Fitting an antibody to the helical face of an HPt domain

The site on this HPt domain-containing protein from Mucispirillum poses a problem of mixed chemistry. Its helices present hydrophobic side chains among many acids and a few bases, so a binder has to cover the greasy surface without burying a charge that has no partner. Our binder is an antibody Fv. Nothing here is measured in the lab: the structures and the effect of every change are computed predictions.

The target sequence is: MKVDMETLAKSTGISNIEQLKGFVNDFFTICSKDLARIPQVIEKGDNEALIRHSHNIYGAAYRLRLEDIKQAAACLVRAANNMETEKYDKLYDELAEVFTTSSLDYKETA

The starting Fv is: VH: QVQLVQSGAELKKPGSSVKVSCKASGYTSVFLGANWVKQAPGQGLEWIGRIYTRTGKTHYNQDFKDKATLTVDKSTNTAYMELSSLRSEDTAVYYCARWRSYYLFDWGQGTLVTVSS VL: DIQMTQSPSTLSASVGDRVTITCKASENVDNGLSWYQQKPGKAPKLLIYGASILRTGVPSRFSGSGSGTDFTLTISSLQPDDFATYYCGQSENNDITFGQGTKVEVK

Structure prediction before any mutation:
């Protein structure tokens, strides 16, 4: 997704653009670690950890109104809560794609 | 478990082109990110570029921008790389690799392209 | 352009040795570093991602450490299966860059 500061400032109610940039930077830095752990926890069958990591990304994206990332994370959280293990790899790949493309796009324009 | 199967070895003349395929199997999900890597004989790894299968968006190593063209067929879960205007320095093994969260988790077996007069 | 510098280029070792390979990035890559193993005639295999996360199925004698610009791959007790070439790779920006490789060979 495109990370547009003016749009995010309106949707989050955060008018200080420098502070908002800080929150977005922290989001990509912190949540990239959750994203990196998910393949291992899927391979181990650790469903509790899968829910925890995916929900951390969901919650942070929700608070920052990063809607495409939030939606992809929500799909993985829902699949994990329902134990739909056959969907995990696909839903993770969709989350990882939107997360990484958004992160790299943001870094190029910031 | 994901397997990436590449097309077979190619022997080409200078000035021609070649198209290498990489088909993902082992699960039914979309092949979401395909990277291509060159390894010339006795050399290290050199990244060529990446294509996102969902959007068709591409990113190229500047050194390969005029050499390689990446495409994807979502219906067959197959990524393609075309190398144009082949020269002897294009002789290499070419790998496809699946992108997951910034890392190359799965690699194809490699395709030897030999460019010889 | 982020440059990755590995050292050493070649390392002679015996079974049982502790092997240490370093990788230095020209810019901060945070924890966005991976390690690959390649044997002759074979594709690279991902060993470690996120600087320190061991891929499932990789023996626990392999470990990765570091963040920012300085990274280390350690093999705690070299086994016959570990003679190979090792590459680090980074993907912090849109480009992927690899180190030059480290060949671990029989002493």
């Amino acid at each position: 997704m495109k990370v547009d500061m003016e749009t995010l400032a309106k949707s989050t109610g955060i008018s200080n653009i420098e502070q908002l940039k800080g929150f977005v930077n922290d989001f990509f830095t912190i949540c990239s670690k959750d994203l990196a752990r998910i393949p291992q926890v899927i391979e181990k069958g650790d469903n509790e950890a899968l829910i925890r990591h995916s929900h951390n990304i969901y919650g942070a994206a929700y608070r920052l109104r990063l809607e495409d990332i939030k939606q992809a994370a929500a799909c993985l959280v829902r699949a994990a809560n329902n134990m739909e293990t056959e969907k995990y790899d696909k839903l993770y790949d969709e989350l990882a794609e939107v997360f990484t493309t958004s992160s790299l796009d943001y870094k190029e324009t910031a | 478990q994901v397997q990436l199967v590449q097309s077979g070895a190619e022997l080409k003349k200078p000035g021609s082109s070649v198209k290498v395929s990489c088909k993902a199997s082992g699960y039914t999900s979309v092949f979401l990110g395909a990277n291509w890597v060159k390894q010339a004989p006795g050399q290290g790894l050199e990244w060529i570029g990446r294509i996102y299968t969902r959007t068709g968006k591409t990113h190229y190593n500047q050194d390969f921008k005029d050499k390689a063209t990446l495409t994807v067929d979502k219906s067959t879960n197959t990524a393609y790389m075309e190398l144009s205007s082949l020269r002897s320095e294009d002789t290499a093994v070419y790998y496809c690799a699946r992108w997951r969260s910034y890392y190359l988790f799965d690699w194809g077996q490699g395709t030897l392209v030999t460019v010889s007069s | 352009d982020i440059q990755m510098t590995q050292s050493p280029s070649t390392l002679s070792a015996s079974v049982g040795d502790r092997v240490t390979i370093t990788c230095k990035a020209s810019e901060n890559v945070d924890n966005g570093l991976s390690w690959y193993q390649q044997k002759p005639g074979k594709a690279p295999k991902l060993l470690i991602y996120g600087a320190s996360i061991l891929r499932t199925g990789v023996p626990s004698r392999f470990s990765g450490s570091g963040s920012g610009t300085d990274f280390t791959l350690t093999i705690s007790s070299l086994q016959p299966d570990d003679f190979a070439t090792y590459y680090c790779g980074q993907s912090e920006n849109n480009d992927i860059t690899f180190g030059q490789g480290t060949k671990v060979e029989v002493k």

Antibody residues carry H: for the heavy chain or L: for the light chain, and target residues have no prefix. Numbering runs sequentially along each chain and follows no antibody scheme.

At the outset, CDR-H3 lays H:Tyr102 against Thr100 and Leu104. Basic heavy-chain residues pair with Asp89, Asp93, Glu97 and Asp105, while the light chain reaches Ala36, Gln40 and Glu43 with one region and Lys107 and Glu108 with another. Each mutant is built on, and compared with, the best design so far, which I call the baseline.

Glutamine in place of L:Asn94, in CDR-L3, is predicted to boost binding. The asparagine packs on Leu104 and hydrogen-bonds to Glu108. Glutamine, a methylene longer, keeps the packing but bonds to Asp105 instead, and H:Trp99 also settles against Leu104. The extra reach probably lets the amide find a better-placed partner. This mutant becomes the baseline.

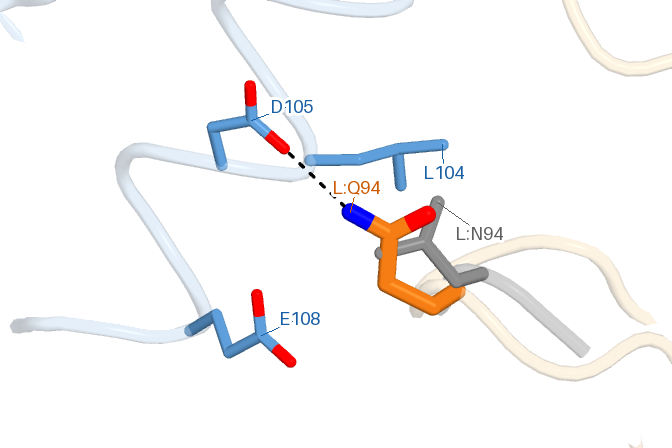
Glutamine in place of L:Asn94 near Leu104, Asp105 and Glu108, with the old side chain gray, the new one orange and target residues blue. Each close-up shows one of several predicted models, with close polar atoms joined by dashes; only those that persist from model to model count as bonds in the text.

With phenylalanine in place of H:Ser101 and alanine in place of H:Tyr102, both in CDR-H3, the Fv is expected to be a much weaker binder. In the baseline, the serine touches Leu35 and hydrogen-bonds to Tyr92, while the tyrosine covers Phe99, Thr100 and Leu104 and bonds to Ser103. The mutant cannot be placed reliably on the target. Crowding at 101, loss of the ring at 102, or both could be responsible, and neither change is kept.

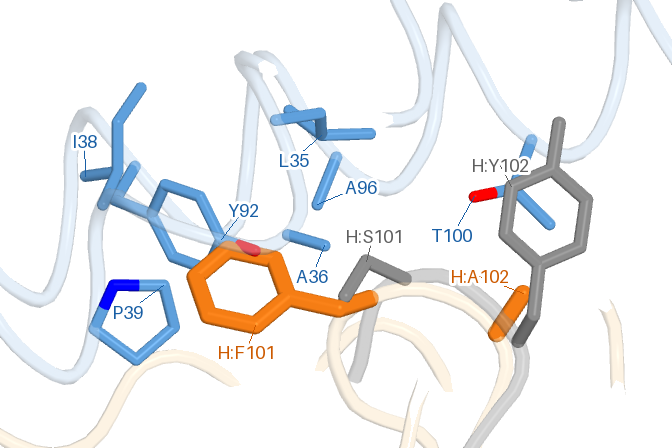
Phenylalanine in place of H:Ser101 and alanine in place of H:Tyr102, overlaid on the baseline pose near Leu35, Tyr92 and Thr100.

Arginine in place of H:Lys57, phenylalanine in place of H:Tyr102 and tyrosine in place of L:Glu92 are together predicted to be beneficial. The arginine preserves the CDR-H2 salt bridge to Asp105. The phenylalanine gives up the hydrogen bond to Ser103 but packs against it, along with Phe99, Thr100 and Leu104, so the hydroxyl seems dispensable. In CDR-L3, the salt bridge to Lys107 gives way to packing and a backbone hydrogen bond with that lysine, and L:Asn31 now meets Lys33. I cannot apportion the credit, and all three changes go forward.

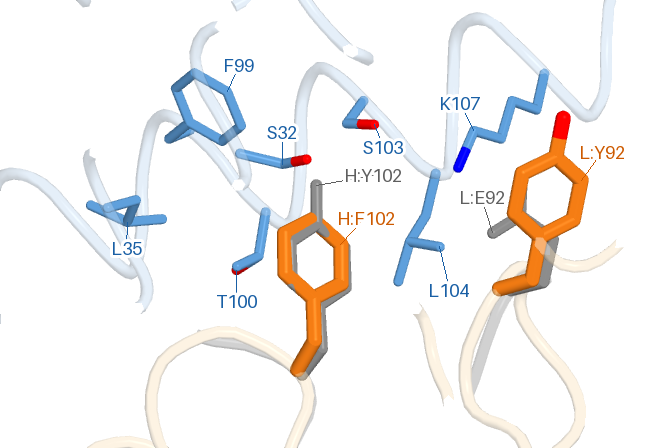
Phenylalanine in place of H:Tyr102 and tyrosine in place of L:Glu92, with Phe99, Thr100, Ser103, Leu104 and Lys107.

Glycine in place of H:Ser29 is predicted to be neutral. Neither residue makes a persistent contact with the target from this spot in CDR-H1, so removing the side chain apparently costs little. The serine stays.

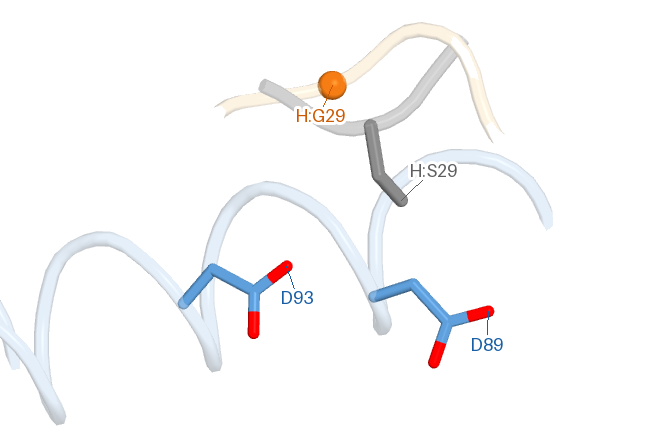
Glycine in place of H:Ser29, shown with Asp89 and Asp93.

Combining isoleucine in place of H:Leu32, aspartate in place of L:Ser91 and valine in place of L:Tyr92 is predicted to diminish binding. In CDR-H1, the leucine lies against Asp93 and Glu97, whereas isoleucine reaches only Asp93. The aspartate loses the serine's faint contact with Leu104, and the valine lets go of Lys107. The Fv also shifts: H:Tyr52 and H:Thr55 pick up contacts around Glu97 and Thr100, while CDR-H3 loses some with Leu35, Ser103 and Leu104. That looks like a poor exchange, though no single change can be blamed. The baseline stands.

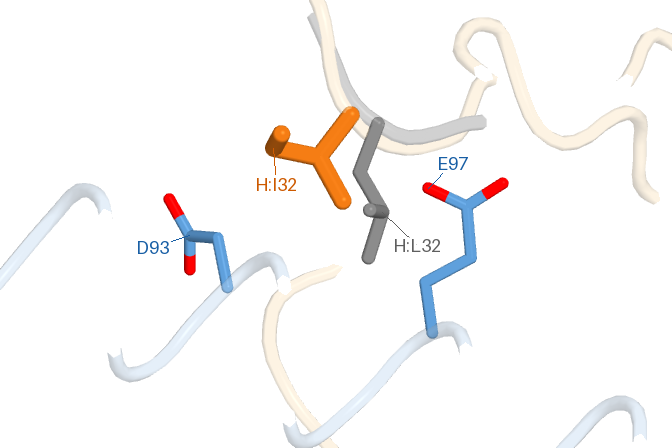
Isoleucine in place of H:Leu32 beside Asp93 and Glu97.

Glutamate in place of L:Gln94 is predicted to be strongly deleterious. It still packs on Leu104 and even forms a salt bridge with Lys107, but the hydrogen bond to Asp105 goes, as does the contact of H:Trp99 with Leu104. The two side chains have nearly the same shape, which points to charge: a carboxylate cannot donate a hydrogen bond to Asp105, and is probably repelled by both it and Glu108. Glutamine is retained.

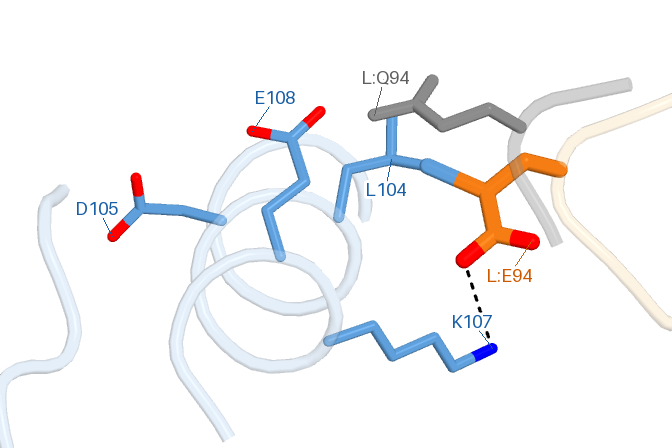
Glutamate in place of L:Gln94 among Leu104, Asp105, Lys107 and Glu108.

Tyrosine in place of H:Leu32 should leave predicted binding about where it is. The ring rests on Asp93 and Glu97 just as the leucine does, suggesting room for a larger side chain but no reward for it. Leucine remains.

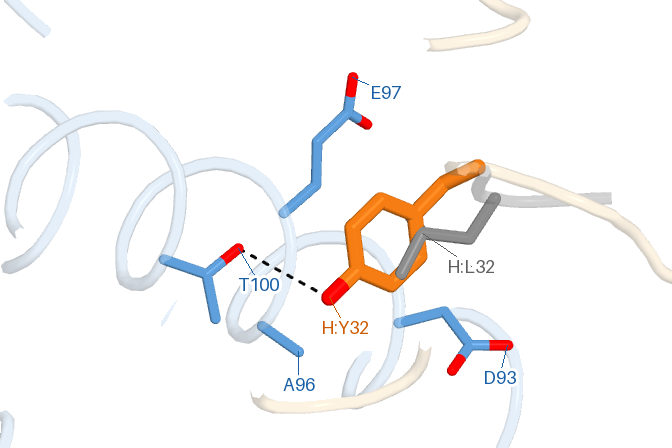
Tyrosine in place of H:Leu32, with Asp93, Ala96, Glu97 and Thr100.

The mutant with valine in place of L:Gln94 is expected to be a weaker binder. Valine packs on Leu104 and Glu108 but has no polar group to offer Asp105. Elsewhere, H:Trp99 comes off Leu104 and L:Tyr49 off Ala36. Hydrophobic contact alone seems insufficient here, and the change is dropped.

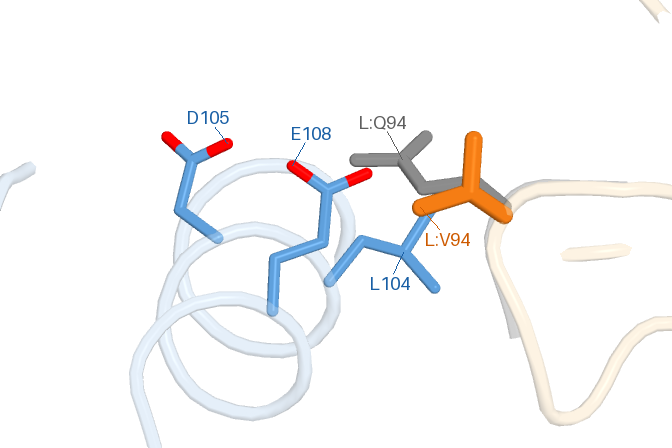
Valine in place of L:Gln94 near Leu104, Asp105 and Glu108.

Histidine in place of L:Asn31, in CDR-L1, is predicted to make little difference. Either side chain leans on Lys33, and the imidazole finds no additional partner, so the baseline keeps its asparagine.

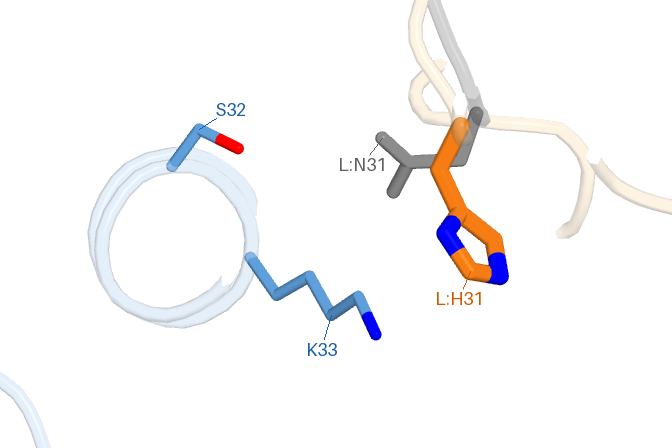
Histidine in place of L:Asn31 beside Ser32 and Lys33.

Leucine in place of H:Arg50, in CDR-H2, is predicted to diminish binding sharply. The arginine only grazes Leu104 and the leucine makes no lasting contact, so direct contacts do not explain the size of the effect. Although H:Phe105 gains packing on Pro39, L:Gln94 loses its bond to Asp105, H:Trp99 leaves Leu104 and L:Asn31 leaves Lys33. The arginine may support the neighboring loops, or supply positive charge near an acidic surface. It stays.

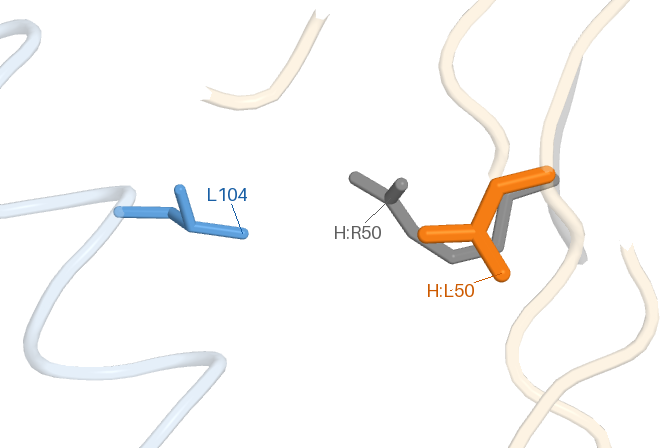
Leucine in place of H:Arg50, shown with Leu104.

Putting histidine in place of L:Gly32 gives what is expected to be a stronger binder. The glycine has no steady hold on the target, whereas histidine extends from CDR-L1 to brush Ser32 and Lys107. A polar ring plausibly fills vacant space between these polar residues, though such light contacts are only a partial explanation. This is the new baseline.

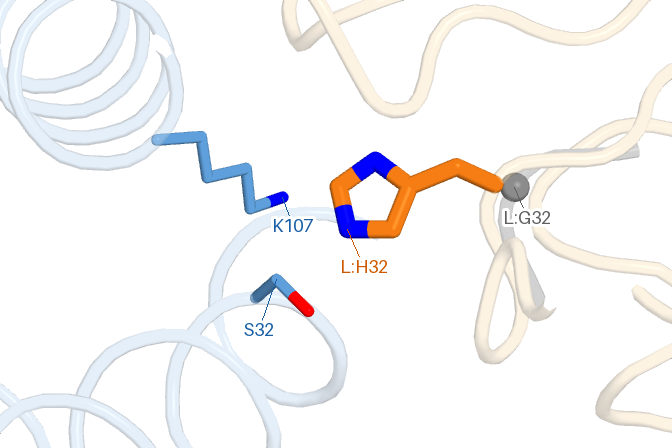
Histidine in place of L:Gly32, with Ser32 and Lys107.

Serine in place of H:Arg100, paired with arginine in place of H:Ser101, is predicted to be highly deleterious. The baseline arginine forms salt bridges with Asp89 and Asp93 and packs on Tyr92, and the serine next to it contacts Leu35 and Tyr92. With the two exchanged, no dependable binding arrangement emerges. Net charge is unaltered, so placement presumably matters: the swap could deprive the aspartates of their partner, force a long charged chain against Leu35, or both. It is discarded.

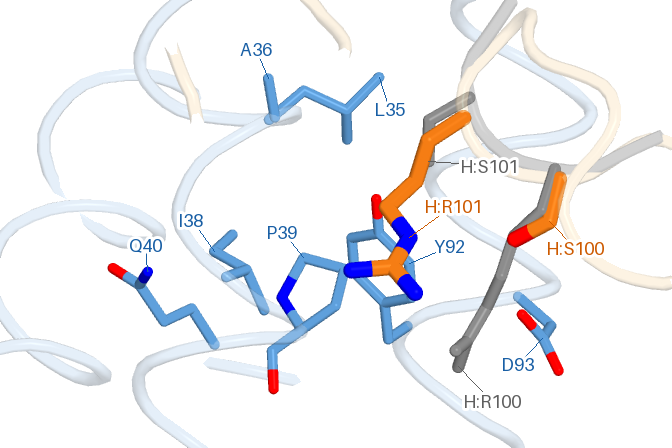
Serine in place of H:Arg100 and arginine in place of H:Ser101, overlaid on the baseline pose near Leu35, Tyr92 and Asp93.

A mutant with phenylalanine in place of H:Leu32, tryptophan in place of L:Tyr49 and alanine in place of L:Asn93 is expected to be a far weaker binder. Beforehand, the leucine packs on Asp93 and Glu97, the framework tyrosine packs on Ala36 and hydrogen-bonds to its backbone, and the asparagine just skims Leu104. Afterward, the position of the Fv is too uncertain to read contacts from. Since H:32 tolerates tyrosine, I suspect the bulky tryptophan, but it is not tested alone. None of these changes is kept.

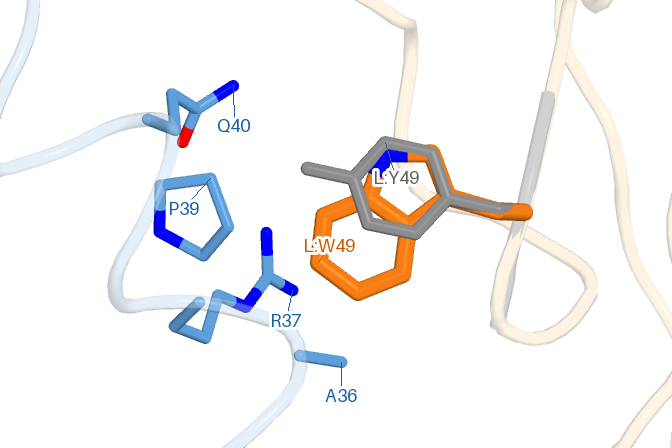
Tryptophan in place of L:Tyr49, overlaid on the baseline pose with Ala36, Arg37, Pro39 and Gln40.

Arginine in place of L:Gln94 is predicted to be neutral. It forms salt bridges with Asp105 and Glu108 and packs on the latter, but gives up glutamine's packing on Leu104, and these effects may cancel. Taken with asparagine, glutamate and valine, it suggests that this position does best with a hydrogen-bond donor long enough to reach Asp105. The baseline keeps glutamine.

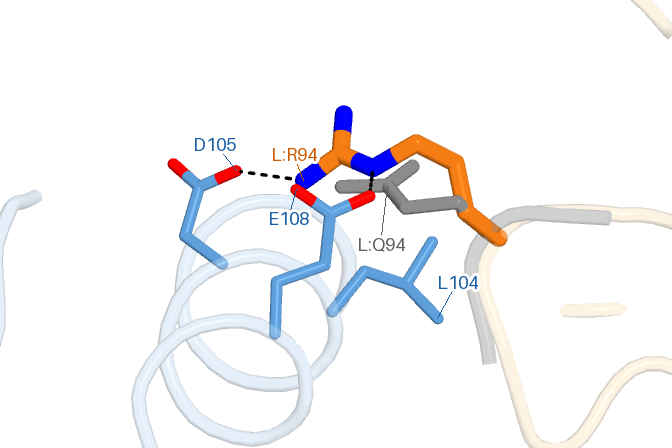
Arginine in place of L:Gln94 near Leu104, Asp105 and Glu108.

With threonine in place of H:Ser29, predicted binding is essentially unchanged. The serine in this baseline has only a glancing contact with Lys90, and threonine has none that persists. As with glycine, the position looks peripheral, and serine is left there.

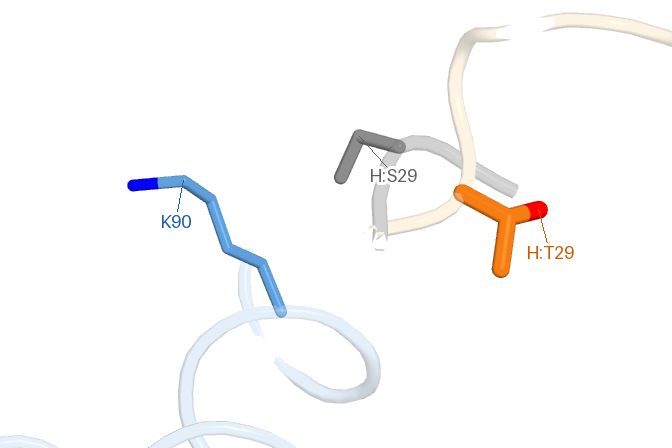
Threonine in place of H:Ser29, shown with Lys90.

Glycine in place of H:Ser101 is predicted to boost binding. It surrenders the serine's packing on Leu35 and hydrogen bond to Tyr92, keeping only light contact with Tyr92, Ala96 and Thr100. However, H:Phe102 now reaches Leu35, and L:Tyr49 bonds to the backbone of Gln40. Removing the side chain probably lets the loop seat its ring more fully, a reading consistent with the poor predictions for both mutants carrying bulk at 101. Glycine joins the baseline.

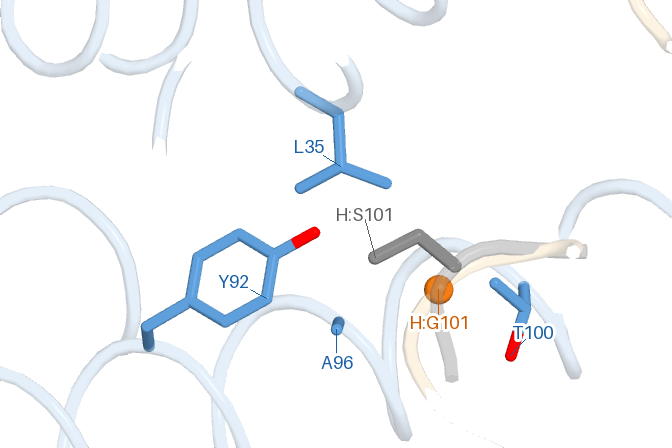
Glycine in place of H:Ser101 among Leu35, Tyr92, Ala96 and Thr100.

Alanine in place of H:Gly33 together with glutamine in place of H:Trp99 is predicted to be beneficial. Position 33, in CDR-H1, has no stable target contact in either form. The tryptophan by now only brushes Thr100 and Leu104, and the glutamine only Thr100. The contacts do not account for the gain, which might come from how the loops pack against each other. Both changes are carried forward.

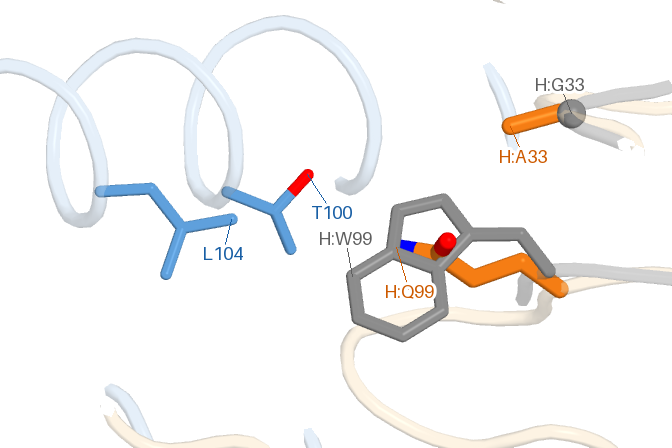
Alanine in place of H:Gly33 and glutamine in place of H:Trp99, with Thr100 and Leu104.

Methionine in place of H:Phe102 is predicted to diminish binding. The ring spans Leu35, Phe99, Thr100, Ser103 and Leu104, while methionine holds only Thr100 and Leu104. A slim, flexible chain apparently cannot cover this patch as a broad aromatic face does, so phenylalanine stays.

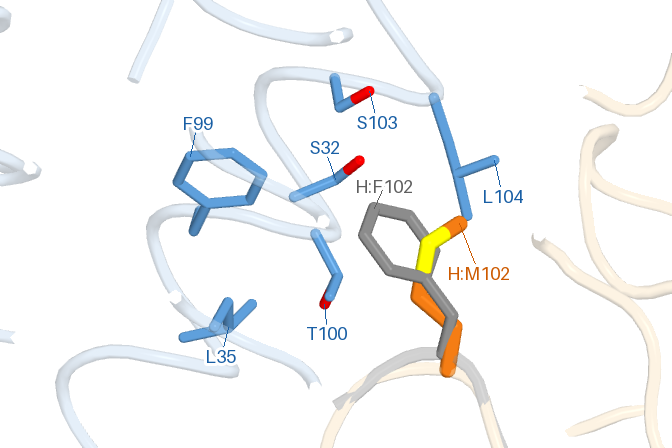
Methionine in place of H:Phe102 among Leu35, Phe99, Thr100, Ser103 and Leu104.

The best design overall is therefore the baseline reached with H:Ala33 and H:Gln99, which also carries H:Arg57, H:Gly101, H:Phe102, L:His32, L:Tyr92 and L:Gln94. It is expected to be a much stronger binder than the starting Fv, and its interface is modelled with confidence.

Its sequence is: VH: QVQLVQSGAELKKPGSSVKVSCKASGYTSVFLAANWVKQAPGQGLEWIGRIYTRTGRTHYNQDFKDKATLTVDKSTNTAYMELSSLRSEDTAVYYCARQRGFYLFDWGQGTLVTVSS VL: DIQMTQSPSTLSASVGDRVTITCKASENVDNHLSWYQQKPGKAPKLLIYGASILRTGVPSRFSGSGSGTDFTLTISSLQPDDFATYYCGQSYNQDITFGQGTKVEVK

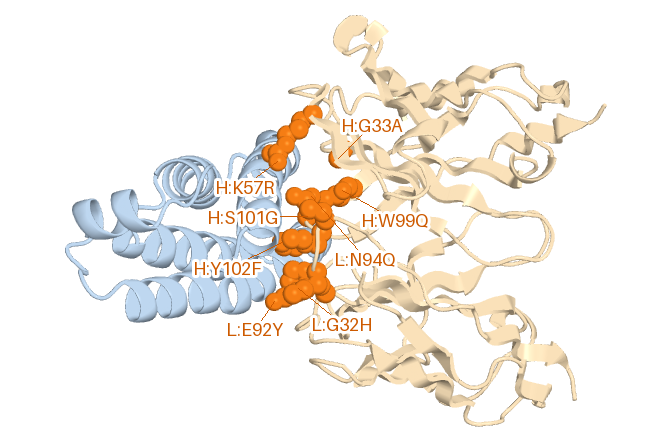
The whole final complex, with the target pale blue, the binder pale orange and side chains that differ from the start as orange spheres.

For this target, the predictions favor an aromatic ring at H:102 on the patch formed by Leu35, Phe99, Thr100, Ser103 and Leu104, with glycine before it at H:101. Around that ring, the best model answers the acids with arginines: H:Arg100 for Asp89 and Asp93, H:Arg98 for Asp93, H:Arg54 for Glu97 and H:Arg57 for Asp105, although their individual contributions are not isolated. H:Arg50 is favored too, despite having little direct contact.

On the light chain, the predictions favor a long hydrogen-bond donor at L:94 for Asp105 and histidine at L:32, which in the final model bonds to Ser32. L:Tyr92 lies against Lys107, and CDR-L2 holds Ala36, Arg37, Gln40 and Glu43. H:29, H:32 and L:31 allow some variation without predicted gain. The things to avoid are an acid or a short hydrophobic side chain at L:94, leucine at H:50 and loss of the ring at H:102. On less direct evidence, the predictions also argue against bulk at H:101 or L:49 and against moving the arginine from H:100.